# Minibinder design against a SnoaL-like domain-containing protein

Target, a SnoaL-like domain-containing protein from Pseudomonadaceae: MSQALEQLQARLARLEGEASVRRLMARYMDLCDVPRDSLALQSELAELFTEDAVWEGLGARAEQSFGRHQGREAVAAFVAGYLPPAEHFALNLHFIGSESIAVEEGGEKASGQWLMQQVSTYTDGRSELFGTRLNLDFRRVGEAWQISHFRTRRLLAMPLGALAEGKA

Starting minibinder, 75 residues: GEEEIIRVGDNLITVVEKYDDYYYDYDDSDYENYMVRGEIKGIPVVKIYRVKKEEVDLRKLAERANKKFLEYVNR

Co-folded model of the target and the binder:
Amino acid sequence: MSQALEQLQARLARLEGEASVRRLMARYMDLCDVPRDSLALQSELAELFTEDAVWEGLGARAEQSFGRHQGREAVAAFVAGYLPPAEHFALNLHFIGSESIAVEEGGEKASGQWLMQQVSTYTDGRSELFGTRLNLDFRRVGEAWQISHFRTRRLLAMPLGALAEGKA
Amino acid sequence: GEEEIIRVGDNLITVVEKYDDYYYDYDDSDYENYMVRGEIKGIPVVKIYRVKKEEVDLRKLAERANKKFLEYVNR
Repeated sequence: MSQALEQLQARLARLEGEASVRRLMARYMDLCDVPRDSLALQSELAELFTEDAVWEGLGARAEQSFGRHQGREAVAAFVAGYLPPAEHFALNLHFIGSESIAVEEGGEKASGQWLMQQVSTYTDGRSELFGTRLNLDFRRVGEAWQISHFRTRRLLAMPLGALAEGKA
Repeated sequence: GEEEIIRVGDNLITVVEKYDDYYYDYDDSDYENYMVRGEIKGIPVVKIYRVKKEEVDLRKLAERANKKFLEYVNR
């Protein structure tokens, strides 16, 4: 294989990796949104993670509330625990941006950073706005990309609708 | 936190109170959050409940969650 062809294939793999990571993140957020037109399944969430994946909240309160979950099945179960039927969220919308994706040399690993805005309404009718920093690691497994480490850090939490409810 | 283990039929259900990080630095809510964990046919399952503090009944939460777990796994 010529050196030029090898270099072109490496550049293509990097670009394809970035696109795959972007689609994976969009898929994850879609599966987590409440409501959805169709019920998201725990198995669909599990498919997004490597067998050895870690999902964790960072920072004092996030470590105590979200904790750290290890292994594909434990992660999927935890995340699915927030999904319908509506036992916690009546509405939970995720908006990610400020994207930075880096595929490592070799095309087998990547990392990414996002800011996330989250708009939530709980089953008791209260609403909140969150600002969150996301830092993820990814691994290519066969032809698919999967999340190997999910880190979420709360930056801002702000009540919404407090004035409409007449509360102080 | 403190974990409570409750048997529901053939399943052991763990109930853990979790702090609601959506109420950063203040919490005047009449509600509490509980993580309820189980395992059905080797598959871990979880449900997160938001309940009024005065209405908390951990056995009822475990029973409600187990019913949902069986529905999800057997679907």

## The site

The binder's fourth strand lies along the target helix carrying Glu73, Ala77, Phe78, Gly81 and Tyr82, then follows the target loop through Glu87 and His88. Backbone hydrogen bonds tie it to Gly81 and Glu87. A binder loop rich in tyrosine and aspartate reaches a second patch around target Arg126, Phe130 and Arg154.

All structures and binding changes here are computed from modelled interfaces, not measured. Each candidate is made from the running best and compared with it, and its edits carry forward only if it takes over that role.

## The fourth strand and its neighbours

K68E, in the binder's helix, is predicted to weaken binding. Lys68 rests against target Pro85, whereas the glutamate variant has no reliable bound arrangement. Repulsion from nearby target Glu87 is one possible cause.

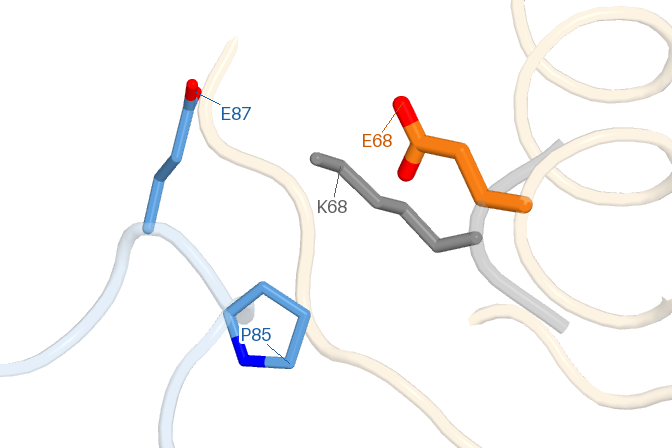
K68E beside target Pro85 and Glu87, with the old side chain gray, the new one orange and target residues blue. The close-ups each come from a single predicted structure, whose polar contacts are dashed; a bond that most other predictions lack is treated as absent in the text.

M35N, on the third strand, is predicted to weaken binding greatly. Met35 only grazes target Phe78, yet with asparagine the binder cannot be placed confidently. So light a contact does not explain so large a loss.

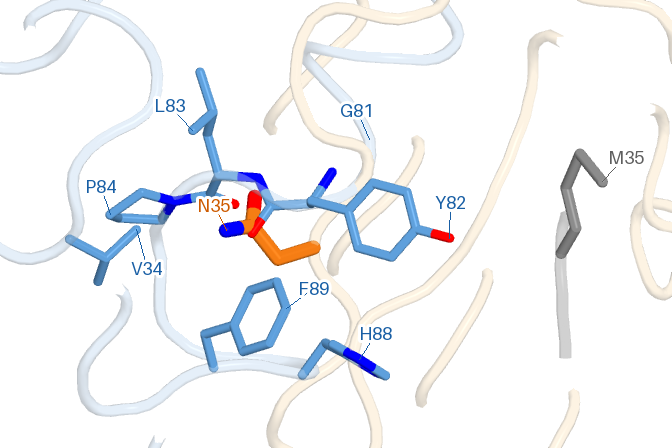
M35N laid onto the earlier pose, with target residues including Gly81, Tyr82 and His88.

With I43K, on the fourth strand, binding is predicted to strengthen, and this candidate becomes the running best. Both side chains merely brush target Gln42, so the local contact offers little explanation. Elsewhere, binder Tyr26 and Asp28 settle against target Glu128 and Arg126 respectively, while binder Lys68 leaves target Pro85.

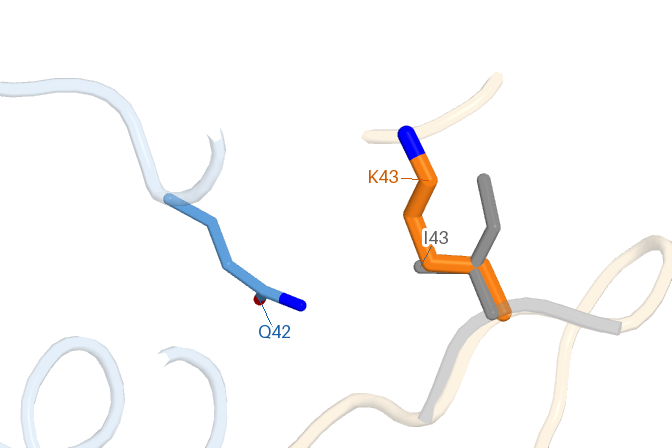
I43K beside target Gln42.

M35Q brings a large predicted weakening of binding. In the running best, Met35 sits against target Phe78, while glutamine only skims that ring and target His69. Both amides tried here fare badly, suggesting that methionine's hydrophobic character matters, either at the interface or within the binder's fold.

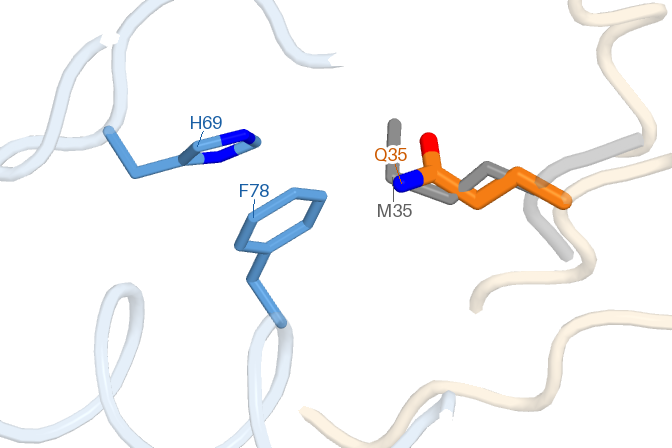
M35Q near target His69 and Phe78.

D20Y+Y31H+I48V is predicted to weaken binding sharply. Beforehand, binder Asp20 lightly touches target Arg61 and Ser65, Tyr31 meets target Asp124, and Ile48 fits against target Gly81, Tyr82 and His88. No dependable complex emerges afterwards. Valine may underfill the space at position 48, but the three effects cannot be separated.

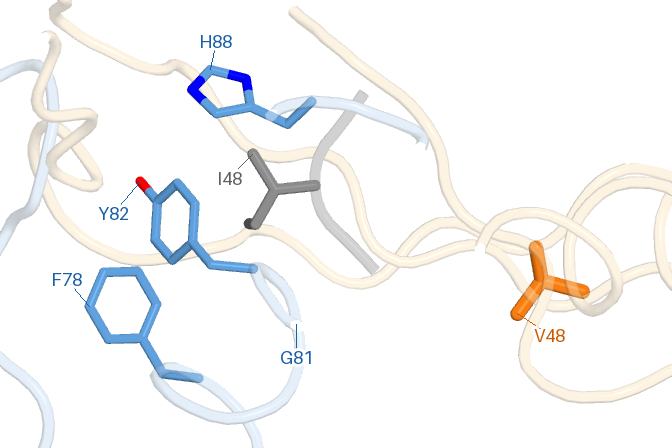
I48V laid onto the earlier pose, with target Phe78, Gly81, Tyr82 and His88.

For V46G, the prediction is much weaker binding. Val46 covers target Ala77, Phe78 and Gly81, while glycine makes only glancing contact with that helix. The small target residues probably need a binder side chain to fill the space above them, and glycine may also loosen the strand.

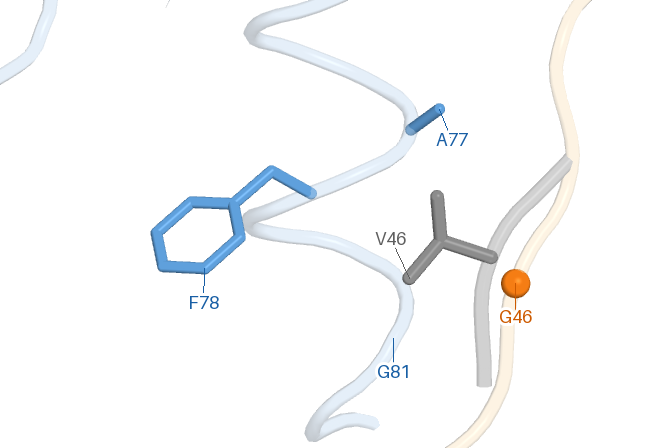
V46G facing target Ala77, Phe78 and Gly81.

P44V is predicted to weaken binding severely. Pro44 nestles against target Glu73 and Ala77, and its backbone hydrogen-bonds to target Gln42. With valine, the binder's placement is uncertain. Proline's ring restricts the backbone and may hold it in the shape these contacts require.

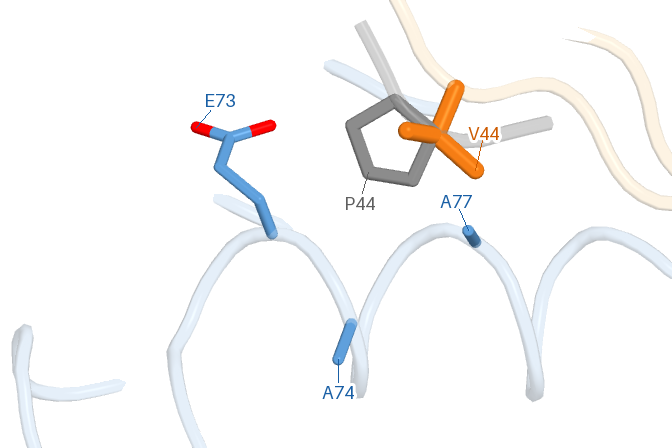
P44V beside target Glu73, Ala74 and Ala77.

D20H, in the binder's loop, leaves predicted binding about the same and is not kept. Aspartate grazes target Arg61 and Ser65, and histidine grazes only Arg61. The position seems peripheral in this pose.

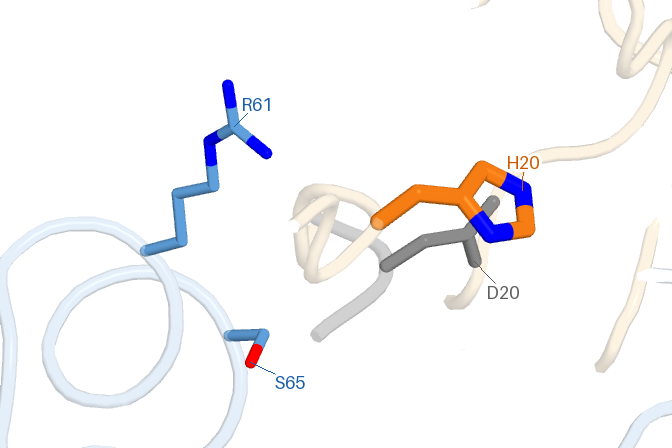
D20H near target Arg61 and Ser65.

Under P44I, binding is predicted to weaken greatly. Proline's fit against target Glu73 and Ala77 gives way to a complex that cannot be modelled with confidence. Isoleucine and valine are both hydrophobic, so proline's shape is probably what they fail to supply.

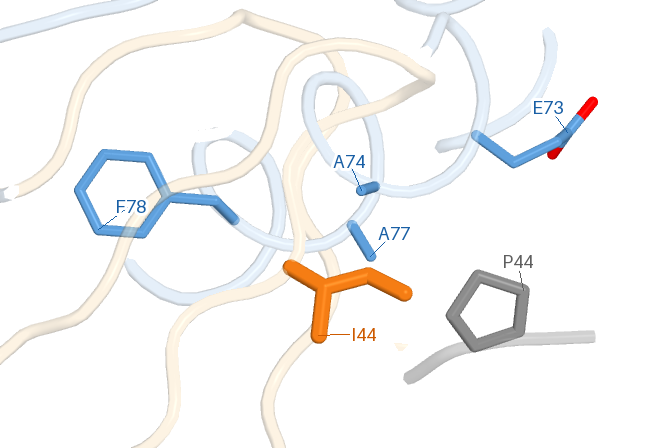
P44I laid onto the earlier pose, with target Glu73, Ala74, Ala77 and Phe78.

I48R is predicted to weaken binding by a wide margin. Ile48 shares a backbone hydrogen bond with target Gly81 and tucks against target Tyr82 and His88. The arginine variant finds no convincing placement, plausibly because a long, charged side chain is hard to accommodate against these rings.

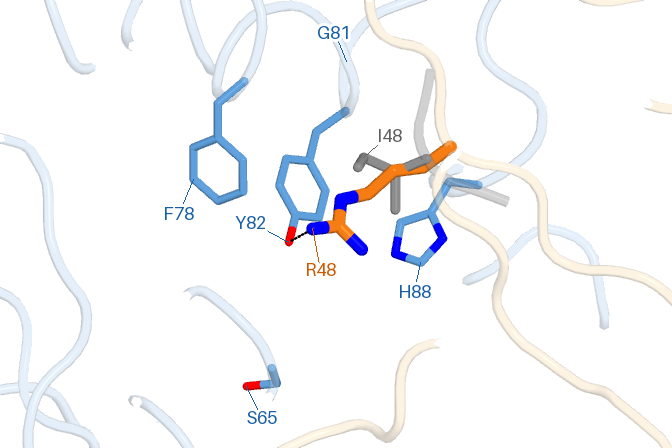
I48R among target Ser65, Phe78, Gly81, Tyr82 and His88.

## The tyrosine-rich loop and the third strand

Y24W is predicted to weaken binding. Tyr24 leans on target Ala157, whereas tryptophan hydrogen-bonds to that residue's backbone and lies against target Met158 and Pro159. Binder Tyr23 also gains contacts, but Tyr26 and Asp28 lose their packing against target Glu128 and Arg126. The larger ring may draw the loop away from a more useful arrangement.

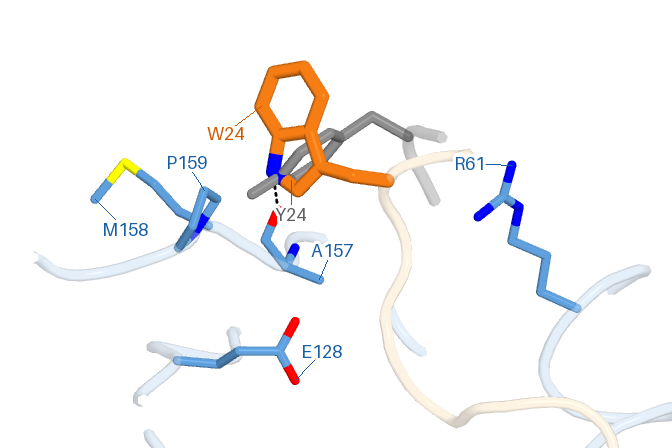
Y24W with target Arg61, Glu128, Ala157, Met158 and Pro159.

N33V is predicted to strengthen binding and joins the running best. Asn33 just reaches target His88, and valine has no steady target contact. The pose shifts, however: binder Asp20 now hydrogen-bonds to target Gln64, and binder Asp21 to target Tyr82 and His88. Valine suits β-strands, so it may act indirectly by changing how the third strand seats the binder.

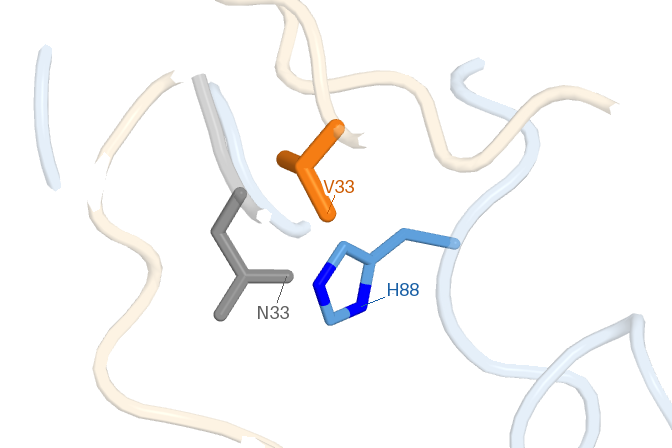
N33V near target His88.

With Y22F+P44L+I48V, predicted binding weakens greatly. Tyr22 had been lodged among target Arg61, Ala62, Phe66, Phe130 and Arg154, and the variant has no trustworthy pose. The edits remove the hydroxyl available for bonding to Arg154, replace the proline beside target Ala77 and shorten the side chain against target Tyr82. Earlier results make the proline a suspect, though no edit is isolated here.

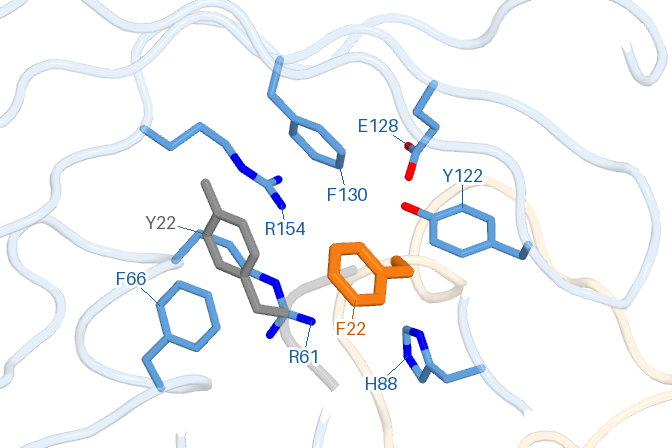
Y22F laid onto the earlier pose, with target residues including Arg61, Phe66, Phe130 and Arg154.

D25G is predicted to weaken binding. Asp25 forms salt bridges with target Arg61 and Arg154, while glycine makes no lasting contact and the pose moves. Binder Asp20 also loses its salt bridge to Arg61. Negative charge appears useful beside these arginines, although added loop flexibility could contribute to the loss.

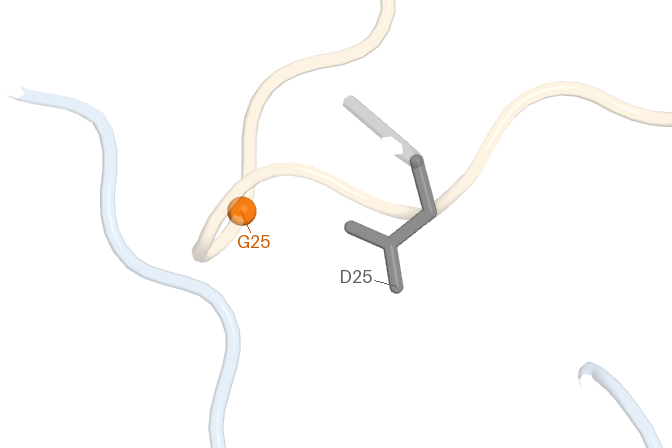
D25G with the old binder laid onto the new pose and no target residue close enough to draw.

Y22G gives weaker predicted binding. Glycine keeps the backbone hydrogen bond to target Arg154 but gives up the side-chain bond and the ring's packing, including that against target Phe66 and Phe130. In this sequence, nothing seems to make up for the missing ring.

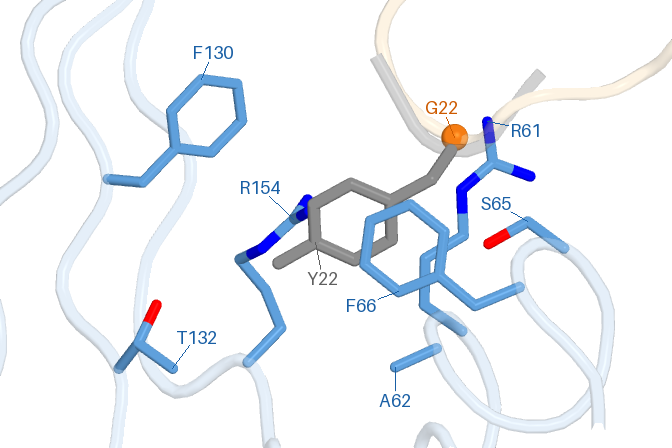
Y22G with target residues including Arg61, Phe66, Phe130 and Arg154.

I5T+Y22G+K47R is predicted to strengthen binding, and all three edits carry forward. Position 5, on the first strand, has no steady target contact before or after. Gly22 again keeps only its backbone bond to target Arg154. Arg47 retains lysine's hydrogen bond to the backbone of target Ala80 but drops the contacts with target Leu83 and Ala86. Elsewhere, binder Tyr26 gains a hydrogen bond to target Asp124. Since Y22G alone is unfavorable, one or both companion edits presumably offset or alter its effect, but the contacts do not show which.

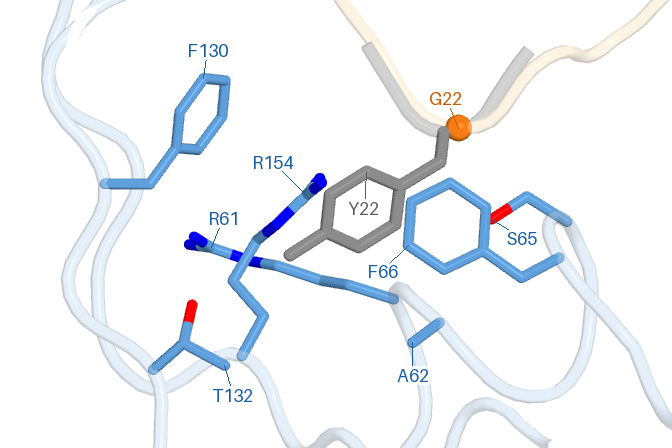
Y22G within the combined edit, with target residues including Arg61, Phe66, Phe130 and Arg154.

## The target loop around Glu87

Y49E, on the fourth strand, is predicted to weaken binding. Tyr49 lies against target Glu87. Glutamate touches both target Ala86 and Glu87, bringing two negative charges together. That repulsion, along with binder Tyr26 losing target Asp124, may outweigh a new salt bridge from binder Arg50 to Asp124.

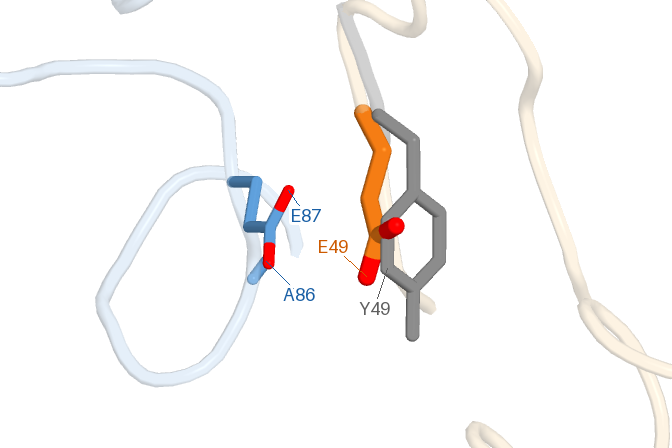
Y49E beside target Ala86 and Glu87.

## The whole interface

The overall best design carries I5T+Y22G+N33V+I43K+K47R. Its interface is modelled with confidence, and it is predicted to bind far more strongly than the start.

Its sequence: GEEETIRVGDNLITVVEKYDDGYYDYDDSDYEVYMVRGEIKGKPVVRIYRVKKEEVDLRKLAERANKKFLEYVNR

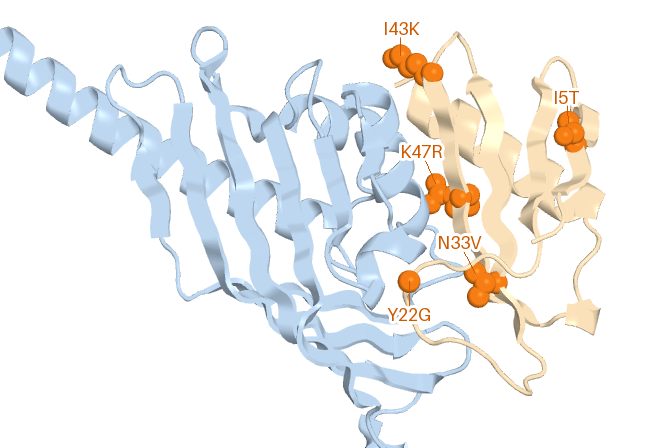
The final complex, with the target pale blue, the binder pale orange and side chains that differ from the start as orange spheres.

The predictions favor a fourth strand that fits closely along the target helix: rigid Pro44 against target Glu73 and Ala77, hydrophobic Val46 over target Ala77 and Gly81, and hydrophobic Ile48 against target Tyr82 and His88. Backbone bonds from binder Ile48 and Arg50 hold this strand in place. Binder Met35, Val33 and Lys43 are also preferred, perhaps partly for indirect reasons.

In the binder's loop, the preferences depend on context. With glycine at position 22 in the best design, Tyr23 sits among target Phe66, Tyr82, His88, Phe89, Tyr122 and Phe130, while Tyr24 and Tyr26 hydrogen-bond to target Arg126 and Asp124 respectively. Aromatic rings with polar tips appear to suit this patch, though positions 23 and 26 are untested.

The predictions disfavor replacing binder Pro44, putting amides at 35, glycine at 25 or 46, arginine at 48 or tryptophan at 24, and adding glutamate at 49 or 68, near target Glu87.